# Recognition of the Prp protease by a helical minibinder

The surface covered by the binder centred on one target helix, whose small, polar and hydrophobic side chains were flanked by a neighbouring helix, several strands and a loop. It belonged to the ribosomal processing cysteine protease Prp from an Acholeplasmataceae bacterium. The binder had 66 residues in three helices.

Target sequence: MIKVNVDLNKNFKVKTLKLSGHSGYDVIGKDIVCSAVSTAMYVSVGLLEKAGCNFDFKEHPNSVKMQLSINKSDQLTDLVLDNLVETLEGIEIQYPDNLKIVKIGG

Starting binder sequence: SPSRSSRILKIMAKNGGSEEDAKEVFTEILVEAGMSEEEASRVAQELLDEYGPKFLRWMRLFARSQ

The predicted pose of the binder on its target:
Amino acid sequence: MIKVNVDLNKNFKVKTLKLSGHSGYDVIGKDIVCSAVSTAMYVSVGLLEKAGCNFDFKEHPNSVKMQLSINKSDQLTDLVLDNLVETLEGIEIQYPDNLKIVKIGG
Amino acid sequence: SPSRSSRILKIMAKNGGSEEDAKEVFTEILVEAGMSEEEASRVAQELLDEYGPKFLRWMRLFARSQ
């Protein structure tokens, strides 16, 4: 199971998003849950970077962890991260044994 | 219309989550954000060129059974 921890700021917008674990859906090269999660993450990071947003992205391959942190929340970071969380929630609905999202804060 | 997650998963099923599938997903998300298809395809290729090796590594790491 891939676990997603979403830490929300006081406006209920994403402050930090952490991913860890293993999908368990299919073998390497065929796991569409892994592919969808990885793609959602990198399109979001790419958008934040091209837009010049104030964010930090940390990758820990050895422990299989990613962390996306918004250093300064604005209308654009809120849009990108809201879309990312909505996408991940949609995947969780279809593959509840392979992806789990927990939101904290606000 | 189909949800974004359903479209992403359908695209990924075409080639098992290949770089080709990833480019199609990037393009679709960028069009949804207001880009023309032509510009979205070009930007999607730029993202794949920049993040492709990392994307492939993370696909394997998340799929690794341990």

Structures and changes in binding alike were computed predictions, not measurements. Each mutant was made from the working design, the best up to that point, and compared with it. Edits were carried forward only where stated.

## The central target helix and its edges

The predicted outcome of F26N/I29V/R57P was a loss of binding. Binder Phe26 had rested against target Thr39 and Val43, whereas asparagine reached only Val43. Valine at binder position 29 scarcely met that same residue, and proline at 57 gave up the contact with target Pro61. Thinner hydrophobic cover and a proline within a helix were both plausible causes.

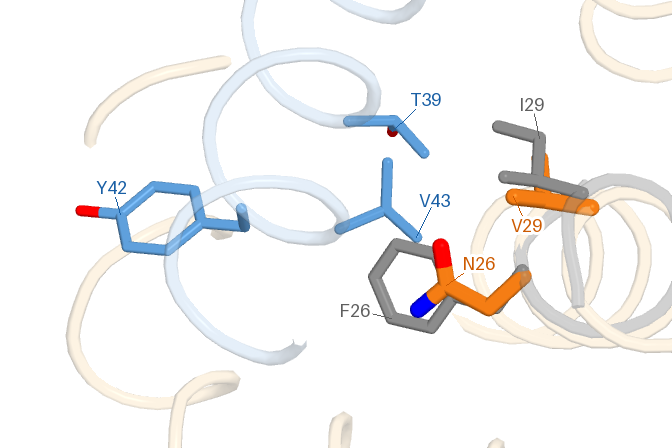
F26N and I29V beside target Thr39, Tyr42 and Val43, with old side chains gray, new ones orange and target residues blue. In every panel, a dashed line is a polar contact in that particular model; the text follows the consensus of the predictions, so the two can differ.

E46Q registered as a possibly neutral edit for predicted affinity. The salt bridge from binder Glu46 to target Lys50 became a hydrogen bond, suggesting that an uncharged polar partner served about as well. The working design kept glutamate.

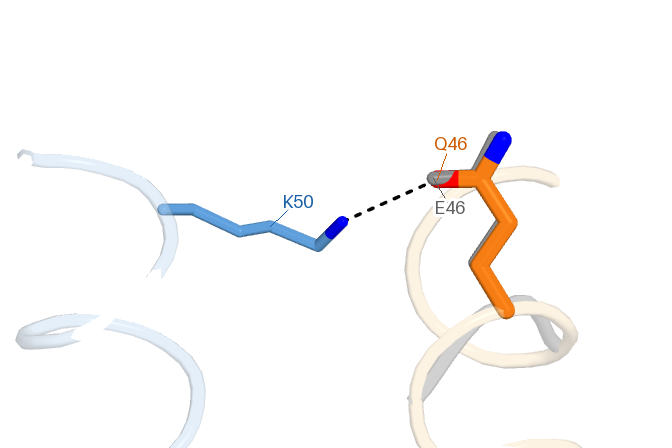
E46Q beside target Lys50.

As for L30Q/E46S/R60H, the binder ended up with weaker predicted binding. Binder Leu30 had lain against target Leu47, which glutamine only grazed, and the short Ser46 hardly reached target Lys50. Binder His60 preserved the contact with target Ile28, so the first two edits seemed the likelier causes.

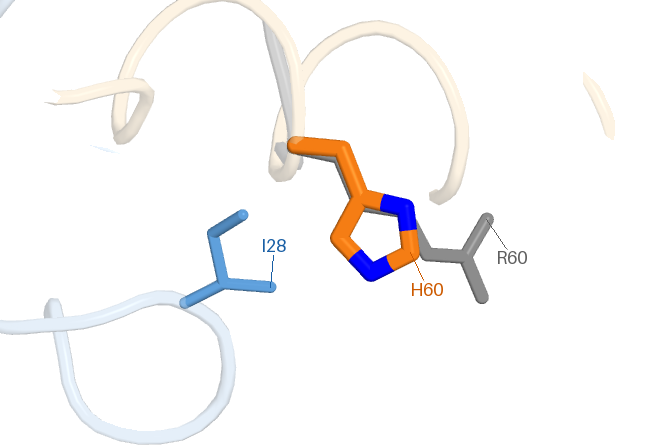
R60H beside target Ile28.

## The pocket by the strands and the face under binder helix 1

S5A/F62M probably left the binder holding the target more tightly, according to the prediction, and both edits entered the working design. Binder Ala5 kept serine's contact with target Gly90 and added Ile91. Binder Phe62 had occupied a pocket lined by target Ile2, Leu19, Cys34, Val64 and Met66. Methionine retained only Ile2 and Cys34, along with the backbone hydrogen bond to target Ser23, while binder Arg64 gained a backbone bond to target Asp26. A flexible side chain may have let the helix end settle, although neither edit was tested alone.

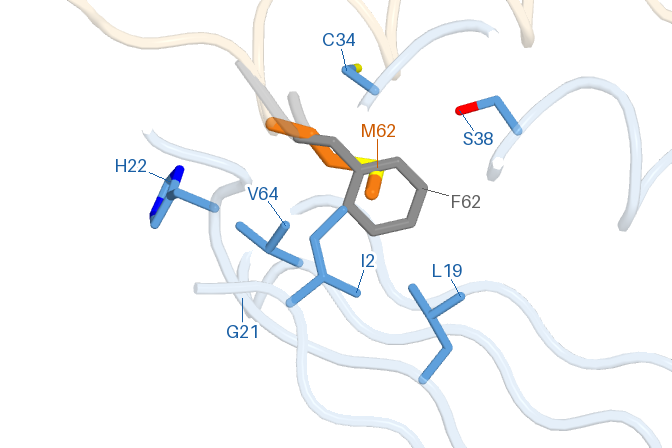
F62M among target Ile2, Leu19, Gly21, His22, Cys34, Ser38 and Val64.

The computed outcome of A5I/F55M/L61Y was a large loss of binding. Binder Ile5 traded target Ile91 for Thr87, and nearby binder residues 4, 6 and 8 all lost contacts, as though the branched side chain had displaced helix 1. Binder Met55 left target Ser35 for Thr39 and Tyr42, and binder Tyr61 lost leucine's contact with target Val64. Any of the three could have contributed.

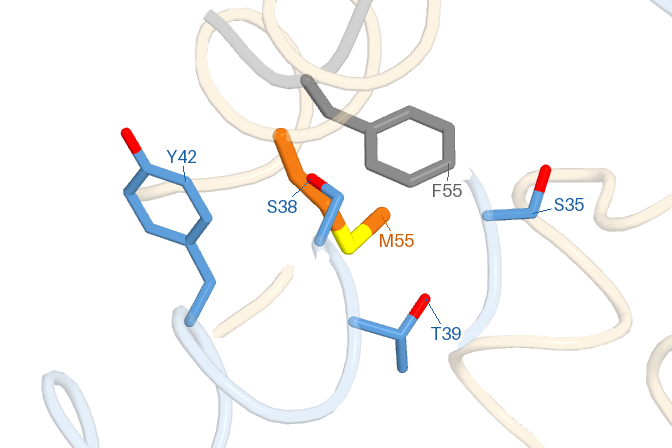
F55M beside target Ser35, Ser38, Thr39 and Tyr42.

Y51Q/M62F signalled a possible steep fall in predicted affinity. Binder Gln51 still touched target Tyr42 but lacked tyrosine's hydrogen bond to target Glu49. Binder Phe62 regained its broad pocket contacts, while its neighbours Met59 and Ala63 lost target Cys34 and Asp31, respectively. A fuller pocket evidently did not ensure a better interface.

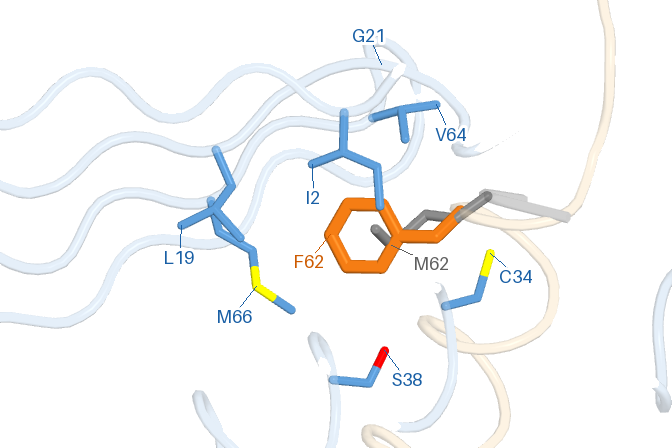
M62F among target Ile2, Leu19, Gly21, Cys34, Ser38, Val64 and Met66.

As for G17S, the binder was expected to bind about as well as before, and glycine stayed. Both residues in this binder loop formed a hydrogen bond to target Ser35, so serine apparently added little to what the backbone already supplied.

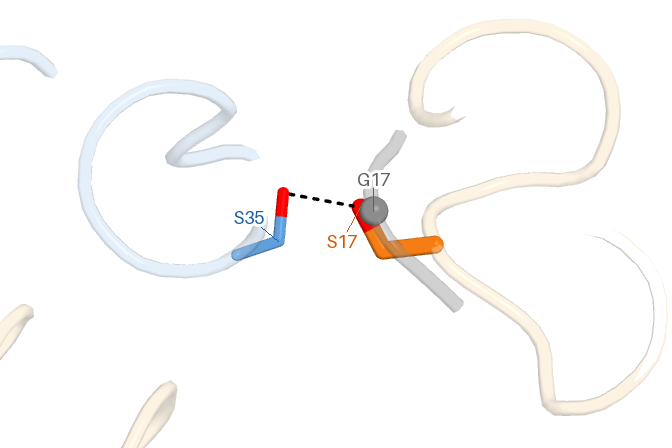
G17S beside target Ser35.

A5G/L61A probably loosened the binder's modelled grip. Without its methyl group, binder residue 5 only brushed target Gly90 and Ile91, and glycine also tends to destabilize helices. Binder Ala61 kept the backbone hydrogen bond to target His22 but no longer reached target Pro61. Both truncations may have removed useful nonpolar surface.

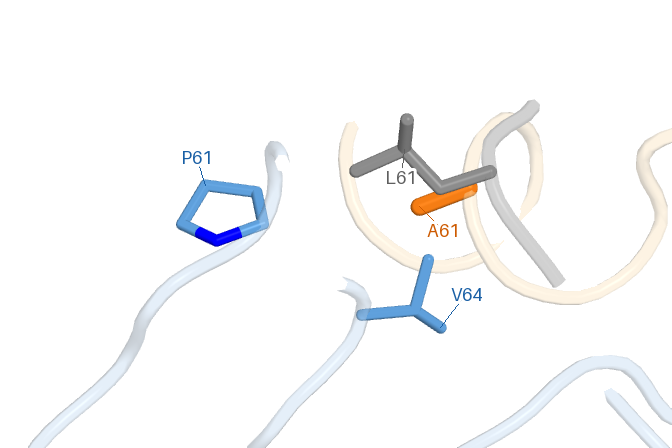
L61A beside target Pro61 and Val64.

The predicted outcome of M12F/A33L/F55A was a gain in binding, and this mutant became the working design. Binder Phe12 covered the same target residues as methionine (Ile32, Ser35, Ala36 and Thr39) with a more rigid face. Binder Leu33 reached target Leu79 and Asn83, where alanine had made no lasting contact. Binder Ala55 exchanged the ring's packing against target Ser35 and Ser38 for a backbone hydrogen bond to Ser38 and contact with target Tyr42. Bulk seemed better distributed, though no single edit could be credited.

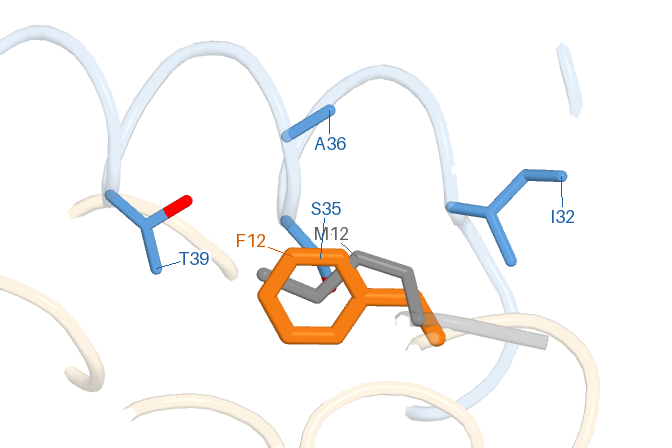
M12F beside target Ile32, Ser35, Ala36 and Thr39.

K54V/L61Q/M62W pointed to a possible severe loss of predicted affinity. The mutant could not be placed reliably on the target, so its contacts were unknown. Valine could not have kept the salt bridge from binder Lys54 to target Glu59, glutamine made the partner of target Pro61 polar, and tryptophan may have overfilled the pocket.

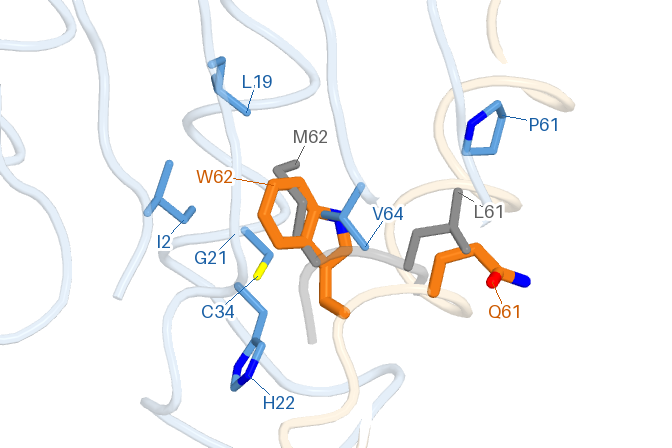
M62W and L61Q with target Ile2, Leu19, Gly21, His22, Cys34, Pro61 and Val64.

As for L9V/E32H/E46K, the binder ended up with far weaker computed binding. Binder Leu9 had spanned target Ile32, Ala36 and Tyr95, and valine fell short of Ala36. Binder position 32 remained marginal to the interface. Binder Lys46 lost the salt bridge to target Lys50, although binder Glu50 formed one instead. Shorter reach and charge reversal were both possible explanations.

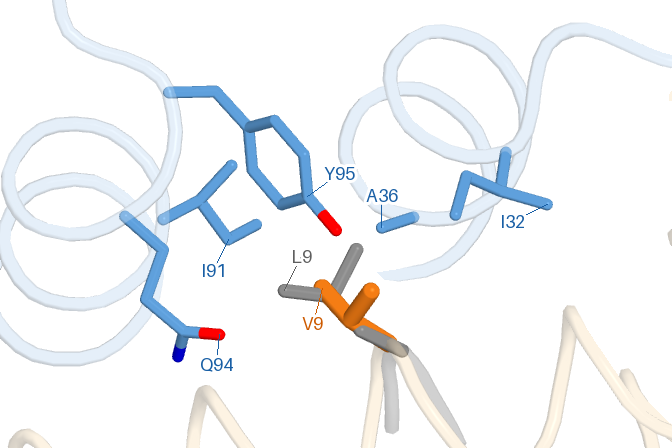
L9V among target Ile32, Ala36, Ile91, Gln94 and Tyr95.

L9T/A55G/Q66Y probably left the binder much less tightly bound, by prediction. Binder Thr9 formed a hydrogen bond to target Gln94 but abandoned target Ile32 and Ala36, while binder Ser6 lost its own bond to Gln94. Binder Gly55 lost target Tyr42, and binder Tyr66 found no stable partner. Again, a short, branched residue at position 9 accompanied a large loss.

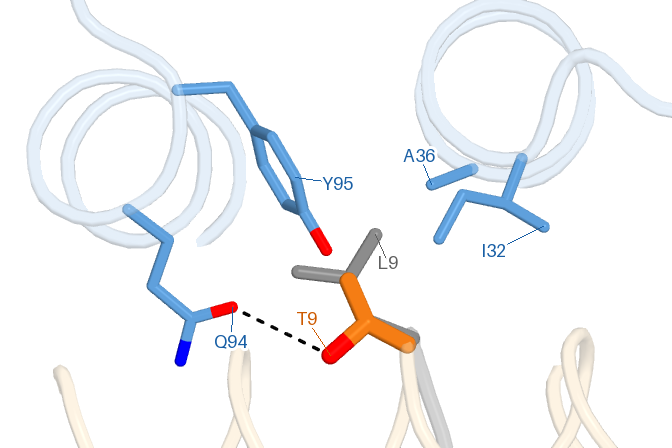
L9T among target Ile32, Ala36, Gln94 and Tyr95.

## The hydrophobic centre and its charged rim

The predicted outcome of I29A was a large loss of binding. Binder Ile29 had pressed against target Val43, which alanine barely reached. Binder Leu30 and Leu47 also lost that valine, and binder Phe26 lost target Thr39. Since the edit stood alone, it suggested that isoleucine supported a whole hydrophobic cluster.

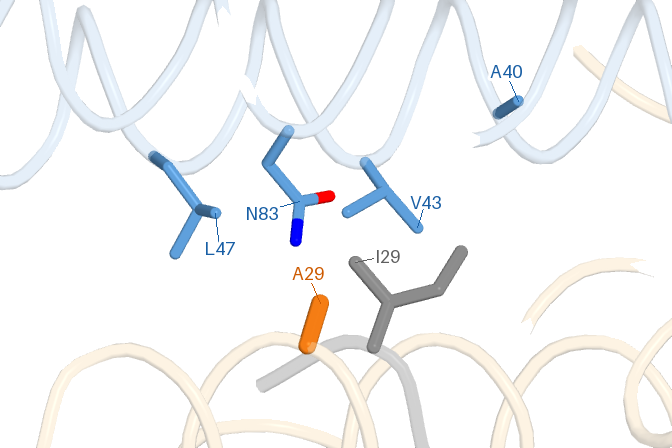
I29A among target Ala40, Val43, Leu47 and Asn83.

R4M registered as a possible gain in predicted affinity and joined the working design. Binder Arg4 had formed a salt bridge with target Glu86 and leaned on target Thr87, and methionine kept only the latter contact. The contacts did not explain the improvement.

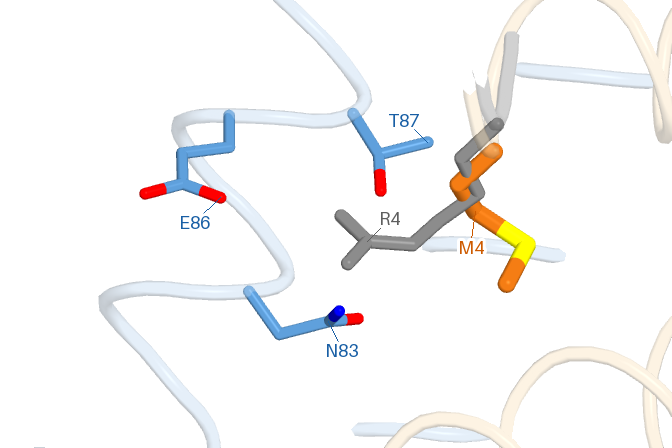
R4M beside target Asn83, Glu86 and Thr87.

As for K10E/E38K, modelled binding ended up about where it had been, and the edits were not kept. Neither binder position had a persistent target contact before or after, which probably explained the tolerance of reversed charges.

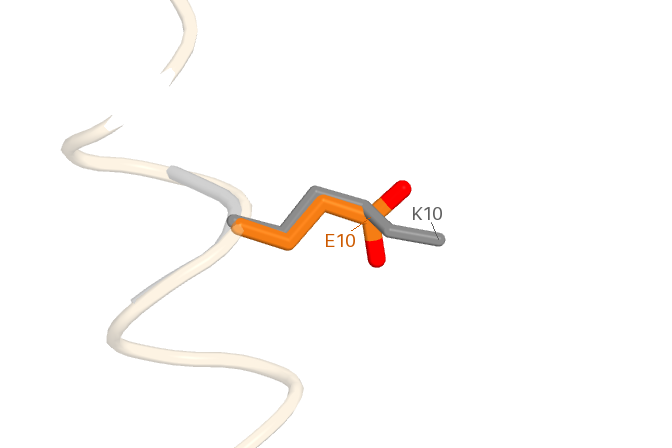
K10E, with no target residue close enough to be drawn.

G17S/L47I/K54R probably tightened the predicted binding, and all three edits were carried forward. Binder Ile47 kept target Val43 and Gly46 but exchanged target Lys50 for the more hydrophobic target Leu47. Binder Arg54 preserved lysine's contacts with target Tyr42 and Glu59. Binder Ser17 formed a hydrogen bond to target Ser35, which glycine by then only grazed. Serine alone had been neutral earlier, so the gain may have come from the other edits or from the changed surroundings.

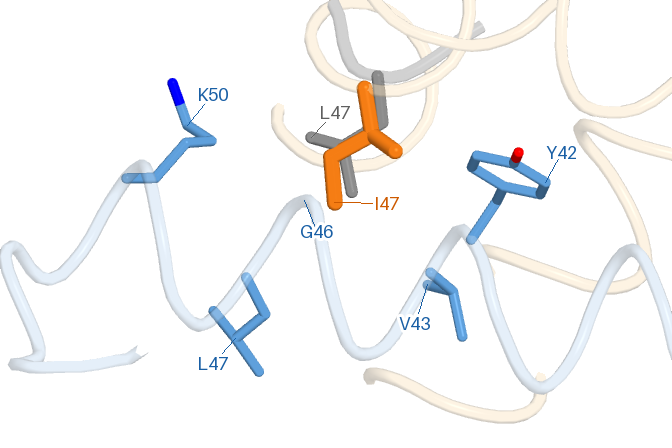
L47I among target Tyr42, Val43, Gly46, Leu47 and Lys50.

## The flanking helix and strands

The computed outcome of L33F was no real change in binding, and leucine stayed. Binder Phe33 added target Leu47 to the existing contacts with target Leu79, Val80 and Asn83, while binder Met4 lost target Thr87. Leucine apparently covered this patch well enough.

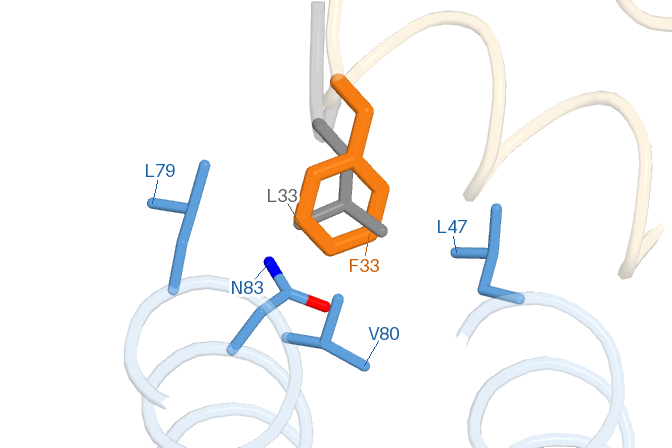
L33F among target Leu47, Leu79, Val80 and Asn83.

S17V/W58M/M59A signalled a possible loss of predicted affinity. Binder Trp58 had lain across the target strands and formed hydrogen bonds to target Tyr42 and Glu59, whereas methionine kept part of the packing and neither bond. Binder Ala59 only skimmed target Ser35, and binder Val17 replaced its hydrogen bond to that serine with packing and a backbone bond to target Gly29. Loss of the indole ring was a plausible cause, though it was not isolated.

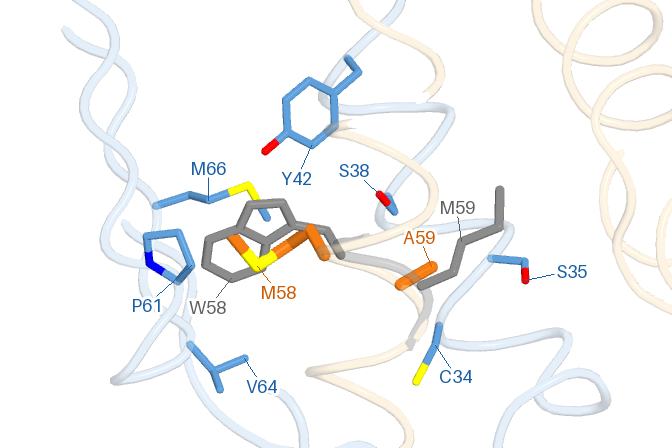
W58M and M59A among target Cys34, Ser35, Ser38, Tyr42, Pro61, Val64 and Met66.

## The interface as a whole

The best design carried R4M/S5A/M12F/G17S/A33L/L47I/K54R/F55A/F62M. It was predicted to bind far better than the starting design, with a confidently modelled interface.

Final binder sequence: SPSMASRILKIFAKNGSSEEDAKEVFTEILVELGMSEEEASRVAQEILDEYGPRALRWMRLMARSQ

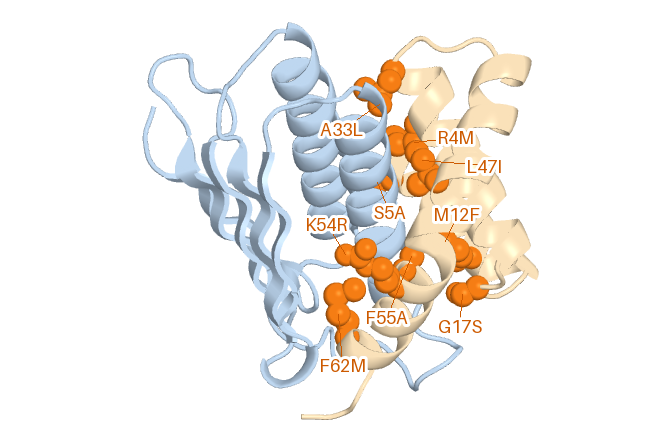
The final complex, with the target pale blue, the binder pale orange and side chains that differ from the start as orange spheres.

The predictions favored continuous hydrophobic cover over target Thr39, Val43 and Leu47, supplied by binder Phe26, Ile29, Leu30 and Ile47, with the clearest evidence for Ile29. Leucine or phenylalanine at binder position 33 extended that cover to the flanking helix. On binder helix 1 they favored methionine over arginine at 4 and, on the evidence of combined edits, alanine at 5, leucine at 9 and phenylalanine at 12.

Along binder helix 3, the favored design paired the hydrogen-bonding aromatics Tyr51 and Trp58 with a small Ala55, a positive residue at 54 facing target Glu59, and a flexible Met62 in the pocket. Glutamate or glutamine at binder position 46 suited target Lys50.

The predictions argued against shortening binder Ile29. Less directly, because the edits came in groups, they disfavored short branched residues at binder position 9, polar residues at 26 or 30, glycine at 5 or 55, isoleucine at 5, lysine at 46, proline at 57, large aromatics at 62, and replacement of Tyr51, Trp58 or Leu61.